Replacements in a minibinder against a PqqD family protein

The target is a PqqD family protein from Bacteroidaceae.

Target sequence: MKKQFNLLDTVPVCAEIVRTEWEDECAVLILPRFRKAWMQRWLVPKALSREVRIPLEEHGSAVWRLVDGHRTVGEIIGLMEPHFGADKNYASRVAAYIVQLQRDGFIRLLARKEGEDV

Starting binder: MSEEELYRKARRIVRRYKKTKDKEEFKRLAKEAGGGREFVRIIRRYSLDISDEILRELLELLKELAQ

A model of the two together, with the target as the first chain:
């Protein structure tokens, strides 16, 4: 049975393996090349592992700046409204972007009210 | 190909499609870049910085490529 979560009430937090550098207003995410736990255990010589640099674009970086472990997804969406002007679908687009960040392992979504990890 | 290289190539491929609107070229280039799930992930991560129309077109083309 699938749990019913309201995405808007979840709180995104940056994954611990992600380090952030800023080039002007655009974030660059820096991660280990081998990000899965089994890869870390099996590929032990870290001197041979290169970091991966993943640049975010202007709007994606604006969302990233708002991910602080205290704001809900709904709060982040509200704060993004000025960036999109007349785009009536911006809220769903921002929500989908945040879900994609979670799927990529760049953030975790916390169920603040229930204390469950989503 | 590294995730960073794929990201840069995906940006270039999308920019080219915005200019040419050549669906067959886009599918060919996306397939050459490794096509499929990883490419979709990158397009979705880039999605806030392209128009909703273009995003829908690209995702449809990538679905066609996956078949």
């Amino acid at each position: 049975m699938k749990k019913q979560f309201n995405l808007l009430d979840t709180v995104p937090v940056c994954a611990e393996i992600v380090r952030t550098e800023w080039e002007d207003e655009c974030a660059v995410l820096i991660l280990p090349r081998f990000r899965k736990a089994w890869m870390q255990r099996w590929l032990v010589p870290k001197a041979l592992s290169r970091e991966v640099r993943i640049p975010l674009e202007e709007h994606g970086s604006a969302v990233w700046r708002l991910v602080d472990g205290h704001r809900t997804v709904g709060e982040i969406i509200g704060l993004m409204e000025p960036h999109f002007g007349a785009d009536k679908n911006y809220a769903s687009r921002v929500a989908a972007y945040i879900v994609q960040l979670q799927r990529d392992g760049f953030i975790r979504l916390l169920a603040r009210k229930e204390g469950e990890d989503v | 190909m590294s995730e960073e290289e794929l990201y840069r190539k995906a940006r270039r491929i999308v920019r080219r499609y915005k200019k040419t609107k050549d669906k067959e070229e886009f599918k060919r280039l996306a397939k050459e870049a490794g096509g499929g799930r990883e490419f979709v992930r990158i397009i979705r991560r880039y999605s806030l910085d392209i128009s909703d129309e273009i995003l829908r077109e690209l995702l449809e083309l990538l679905k066609e490529l996956a078949q």

However believable, the structures and binding effects described here are all computed, and none is measured.

1. Q: What does changing the binder's arginine 45 to leucine do? A: The model makes this design far more likely to bind, and it becomes the incumbent. In helix 3, Arg45 formed a salt bridge with target Asp104 and touched Phe106. Leucine gives up the bridge but nestles against both target Leu56 and Phe106, suggesting that this patch prefers a hydrocarbon to a charge. Helix 1 contacts also shift, with binder Tyr7 moving to target Ile54.

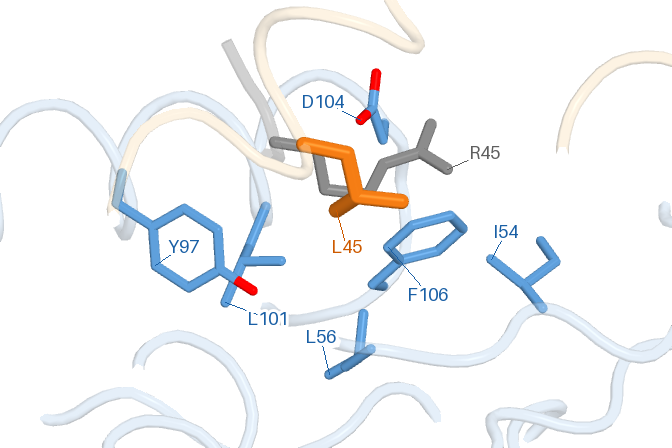
Arginine 45 to leucine near target Leu56, Asp104 and Phe106, with the old side chain gray, the new orange and target residues blue. These views use one predicted model apiece and draw its polar contacts as dashes; some don't hold up in repeat predictions, and the text doesn't count them.

2. Q: What about glutamate 4 to lysine with tyrosine 46 to leucine? A: Predicted binding becomes far less likely, so the incumbent stays. Glu4, in helix 1, lay against target Arg53, while Tyr46 touched target Leu56 and Glu57 and hydrogen-bonded to the Pro55 backbone. Lysine might repel Arg53, and leucine has no hydroxyl, but no reliable placement emerges to test either idea.

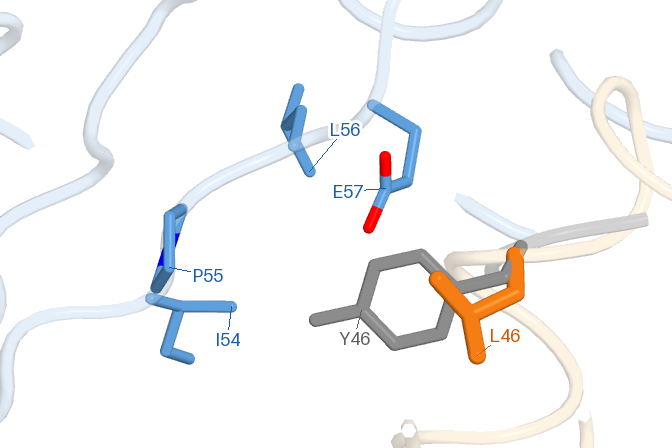
Tyrosine 46 to leucine beside target Pro55, Leu56 and Glu57.

3. Q: How does glutamate 4 to valine fare alongside arginine 11 to lysine? A: By the model, the pair is far less likely to bind and is dropped. Val4 still touches target Arg53. Lys11, further along helix 1, keeps the salt bridge to target Glu57 but loses Pro55, and binder Glu3 loses its bridge to target Arg35. Neither replacement can be blamed separately.

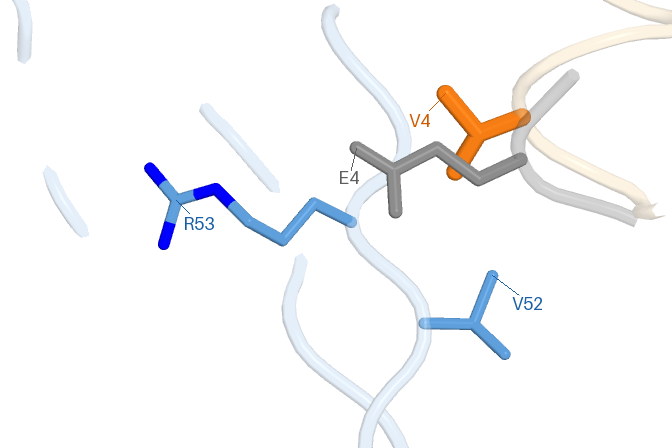
Glutamate 4 to valine beside target Val52 and Arg53.

4. Q: And glutamate 4 to histidine alone? A: This design is less likely to bind, the model says, and is set aside. Histidine keeps the contact with target Arg53, adds Val52 and hydrogen-bonds to the Arg53 backbone. Extra contacts evidently do not guarantee a gain; losing a negative charge near that arginine may outweigh them.

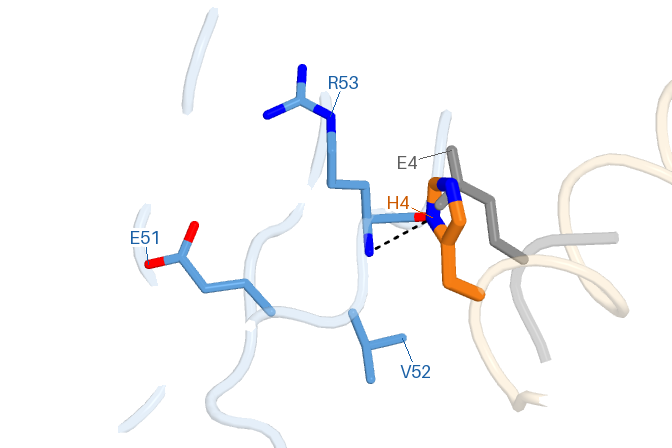
Glutamate 4 to histidine near target Glu51, Val52 and Arg53.

5. Q: What follows from aspartate 49 to glycine? A: The predicted chance of binding hardly moves, and the incumbent remains. At the end of helix 3, Asp49 hydrogen-bonded to the backbone of target Glu58, His59 and Gly60, and to the His59 side chain. Glycine only grazes this area. Those bonds may barely repay the cost of pulling a carboxylate out of water, though shifts elsewhere could also compensate.

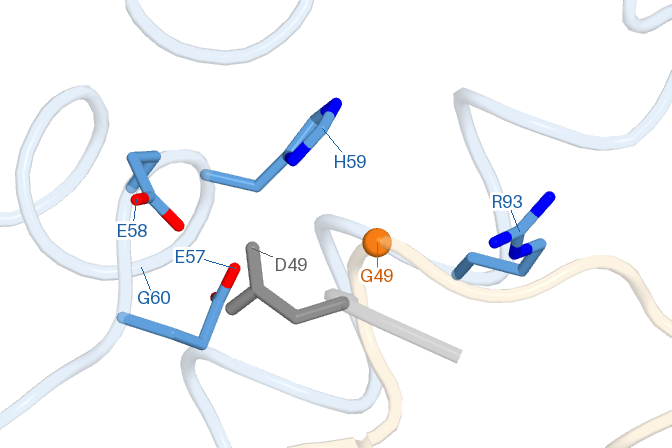
Aspartate 49 to glycine near target Glu57, Glu58, His59 and Gly60.

6. Q: What happens on changing arginine 11 to valine? A: The model judges binding less likely, so arginine stays. It lay against target Pro55 and formed a salt bridge with Glu57, which the short, uncharged valine scarcely reaches. Length and positive charge probably both help here.

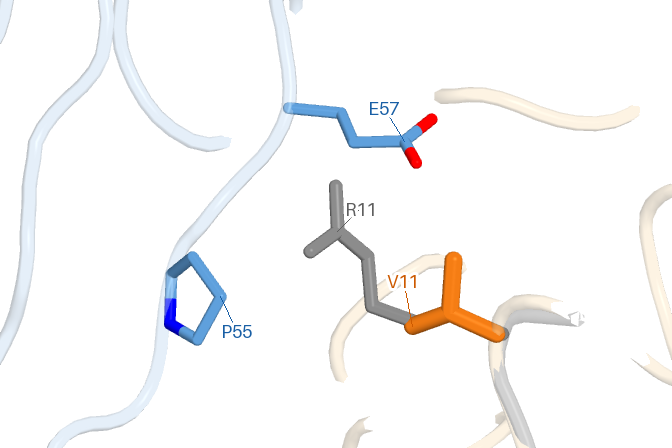
Arginine 11 to valine beside target Pro55 and Glu57.

7. Q: How about tyrosine 7 to aspartate with aspartate 49 to serine? A: Together they make predicted binding far less likely and are discarded. The model finds no dependable arrangement for the complex. Tyr7 had rested on target Ile54, a poor partner for a charge. Since position 49 tolerates glycine, suspicion falls on Asp7, although serine is not tested alone.

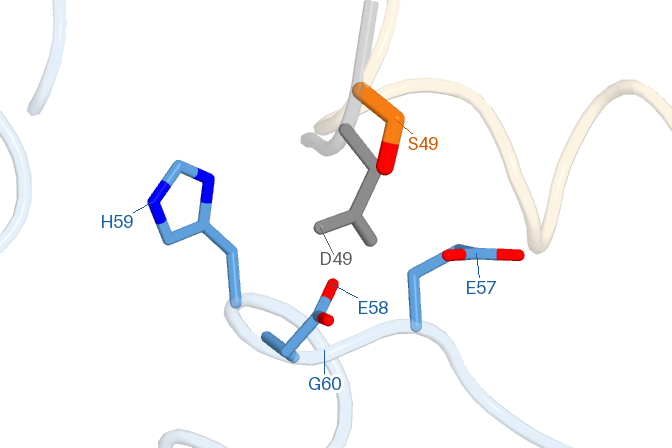
Aspartate 49 to serine near target Glu57, Glu58, His59 and Gly60.

8. Q: What comes of lysine 19 to glutamate plus alanine 66 to glutamate? A: This design is about as likely to bind as the incumbent, by the model, and is not adopted. Neither position, in helices 1 and 4 respectively, holds a lasting contact with the target before or after. Binder Arg11 gains a hydrogen bond to the target Leu56 backbone, to no evident effect.

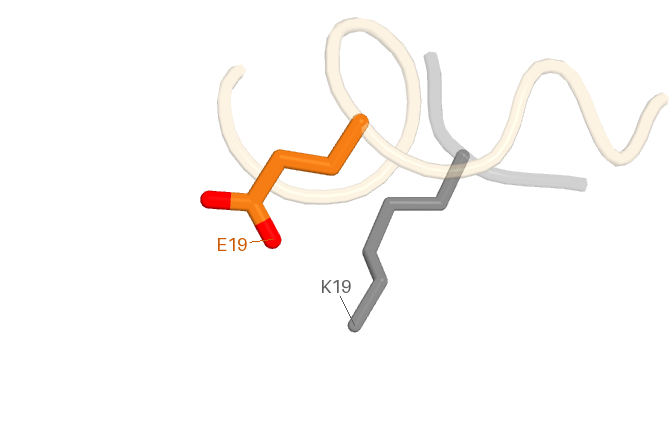
Lysine 19 to glutamate, with no target residue near enough to draw.

9. Q: What is the effect of glutamate 3 to aspartate? A: Binding is less likely in the prediction, and Glu3 is retained. Near the start of helix 1, it formed a salt bridge with target Arg35 and leaned on Val52. Aspartate has the same charge but is one carbon shorter and holds neither contact, so charge alone seems insufficient.

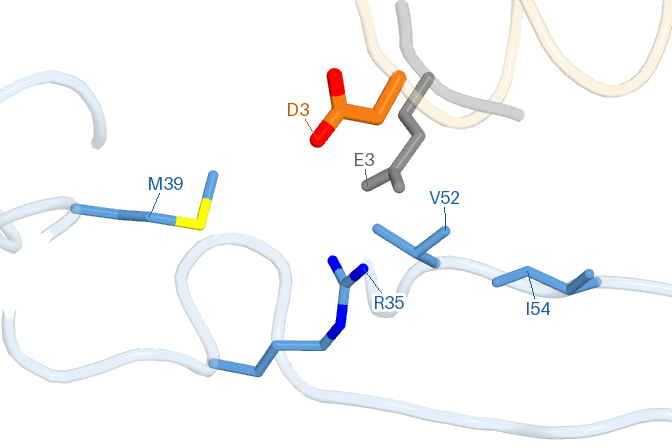
Glutamate 3 to aspartate near target Arg35, Val52 and Ile54.

10. Q: Where does glutamate 4 to arginine lead? A: It leads to a design the model finds less likely to bind, which is dropped. Glu4 touched target Arg53, whereas Arg4 makes no persistent contact. Repulsion is plausible, and as with histidine, the negative charge beside Arg53 is gone.

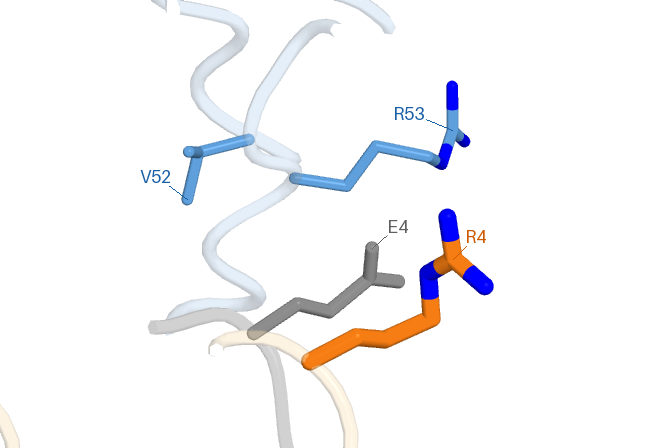
Glutamate 4 to arginine beside target Val52 and Arg53.

11. Q: Suppose we change glutamate 3 to phenylalanine? A: The computed likelihood of binding falls, and the incumbent holds. The ring meets target Ile54 instead of Arg35 and Val52. Binder Tyr7 gains contacts with target Pro55, but Arg11 and Tyr46 lose theirs, and Leu45 leaves target Leu56. The bulk may nudge the binder out of its better fit.

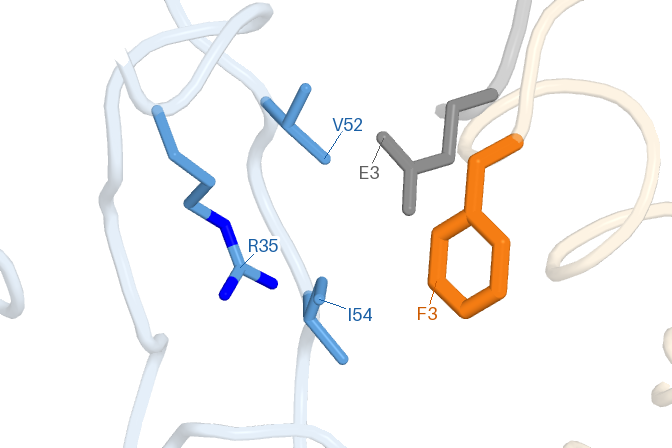
Glutamate 3 to phenylalanine near target Arg35, Val52 and Ile54.

12. Q: What of glutamate 4 to methionine with arginine 41 to lysine? A: The model rates this far less likely to bind, and neither is kept. Arg41, in helix 3, lay against target Asp104 and formed a salt bridge with it. Lysine retains the charge but lacks arginine's broad hydrogen-bonding tip, while methionine removes the acid near target Arg53. Without a trustworthy model of the complex, the cause stays open.

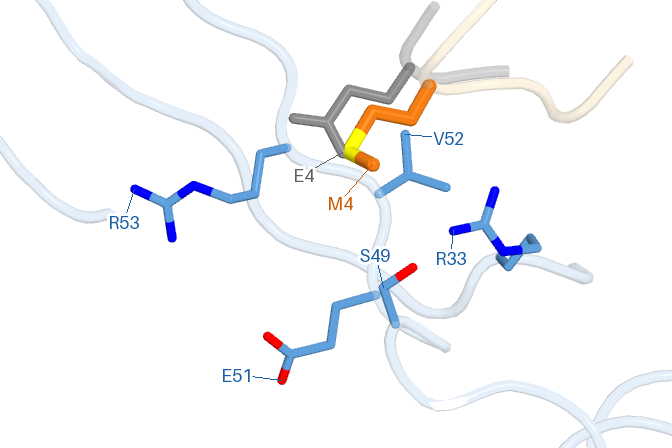
Glutamate 4 to methionine near target Glu51, Val52 and Arg53.

13. Q: How does isoleucine 50 to valine compare? A: It is more likely to bind, by the model, and becomes the incumbent. Either residue, in the loop after helix 3, hydrogen-bonds to target Arg93 through its backbone. Binder Arg8 now meets target Pro55 and nears Arg53, and Arg11 bonds to the Leu56 backbone. These contacts also appeared in designs 5 or 8 without benefit, so they do not clearly explain the gain.

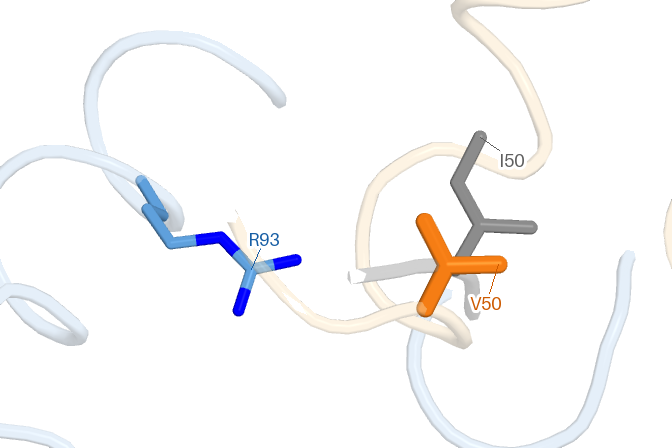
Isoleucine 50 to valine beside target Arg93.

14. Q: What do serine 47 to glutamine and aspartate 49 to alanine do together? A: Predicted binding becomes more likely, and both enter the incumbent. Gln47 keeps the backbone hydrogen bond to target Arg93 and extends from helix 3 to Ala96 and Tyr97. Ala49 touches only target Glu57, surrendering aspartate's hydrogen bonds but removing a negative charge near Glu58. Binder Arg15 switches its salt bridge from target Glu57 to Glu58, and Leu45 loses contact with target Tyr97. Added packing and reduced repulsion may both help, but their shares are unknown.

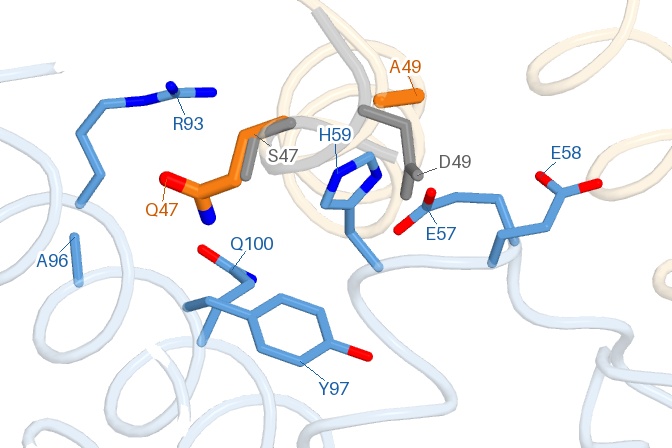
Serine 47 to glutamine and aspartate 49 to alanine near target Glu57, Glu58, Arg93, Ala96 and Tyr97.

15. Q: And tyrosine 46 to valine with leucine 48 to tryptophan? A: This design is far less likely to bind, according to the model, and is rejected. Leu48, in helix 3, sat among target His59, Phe84, Arg93 and Tyr97, where tryptophan may be too large. Valine lacks the ring and hydroxyl that Tyr46 presented to target Pro55 through Glu57. No convincing complex is predicted, and either replacement could be responsible.

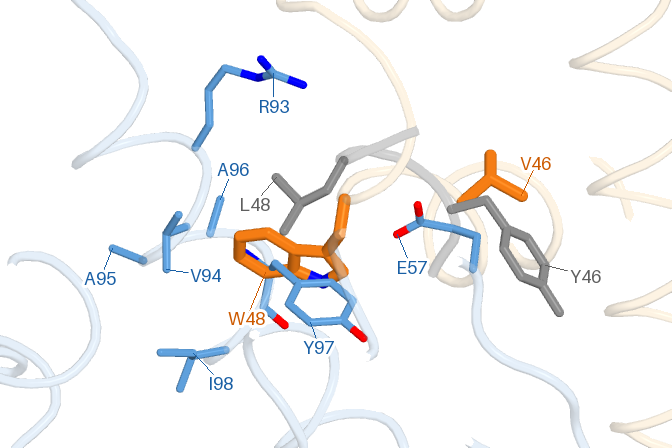
Leucine 48 to tryptophan and tyrosine 46 to valine, overlaid on the incumbent's pose near target Glu57, Arg93, Val94 and Tyr97.

16. Q: What does glutamate 3 to valine bring? A: The model sees about the same chance of binding, so Glu3 stays. Valine loses the salt bridge to target Arg35 but still touches Val52, while binder Glu4 gains a bridge to target Arg53 and nears Glu23. Aspartate and phenylalanine both lost Val52, so that contact may matter more than the charge.

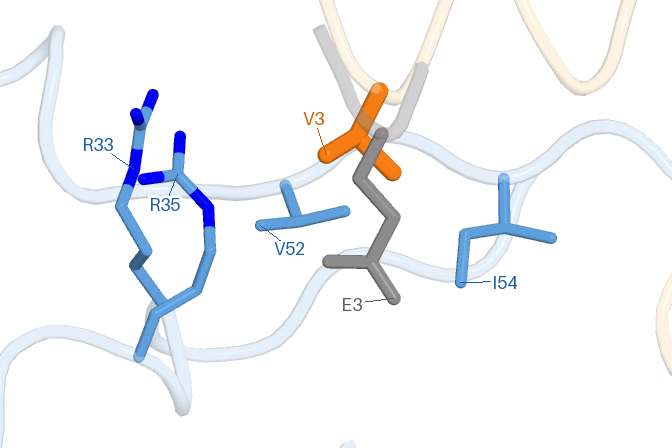
Glutamate 3 to valine near target Arg35, Val52 and Ile54.

17. Q: What results from leucine 48 to valine? A: Binding is predicted to be far less likely, and leucine remains. Valine still touches target His59, Phe84 and Tyr97 but trades Arg93 for Val94. Binder Gln47 also loses target Tyr97, and Arg41 no longer lies against target Asp104. The shorter side chain probably underfills the pocket, and its branching suits a helix less well.

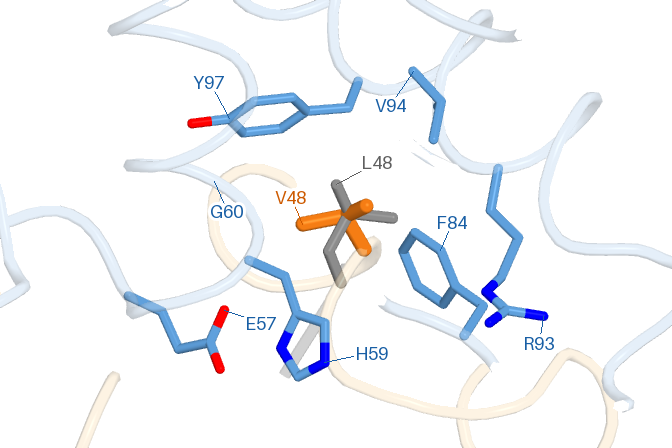
Leucine 48 to valine among target His59, Phe84, Arg93, Val94 and Tyr97.

18. Q: How does leucine 45 to isoleucine fare? A: By the model it is roughly as likely to bind, and the incumbent stands. Isoleucine keeps target Phe106 but loses Leu56. This suggests that a medium-sized hydrophobic side chain matters more here than its exact branching.

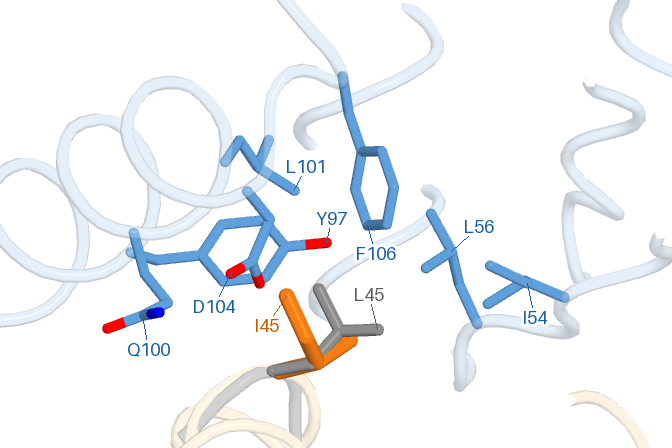
Leucine 45 to isoleucine near target Leu56, Asp104 and Phe106.

The best design overall is design 14, carrying Leu45, Gln47, Ala49 and Val50. The model is confident in its interface and finds it far more likely to bind than the starting binder.

Final binder: MSEEELYRKARRIVRRYKKTKDKEEFKRLAKEAGGGREFVRIIRLYQLAVSDEILRELLELLKELAQ

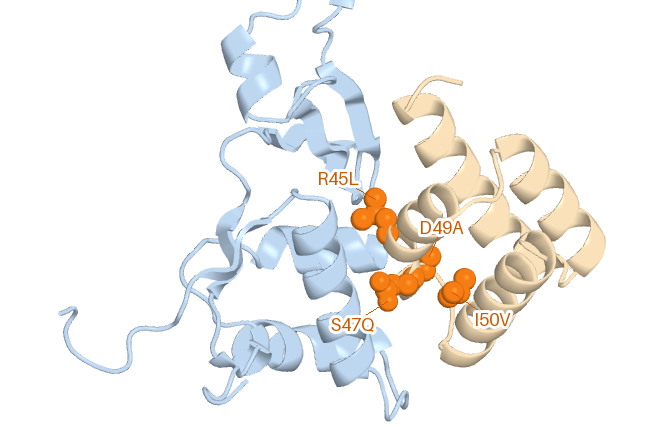
The final complex, with the target pale blue, the binder pale orange and side chains that differ from the start as orange spheres.

What does this target want? In binder helix 3, the predictions favor leucine at 48, among target His59, Phe84, Arg93 and Tyr97, and leucine or isoleucine at 45, against target Phe106. They favor Gln47 paired with Ala49, followed by Val50. Binder Tyr7, Arg41 and Tyr46 look worth keeping, though they were only replaced in pairs. In helix 1, the model prefers Glu4 beside target Arg53, Arg11 reaching target Pro55, and glutamate or valine at 3, touching target Val52. It disfavors arginine at binder position 45, valine at 11 or 48, histidine or arginine at 4, and aspartate or phenylalanine at 3.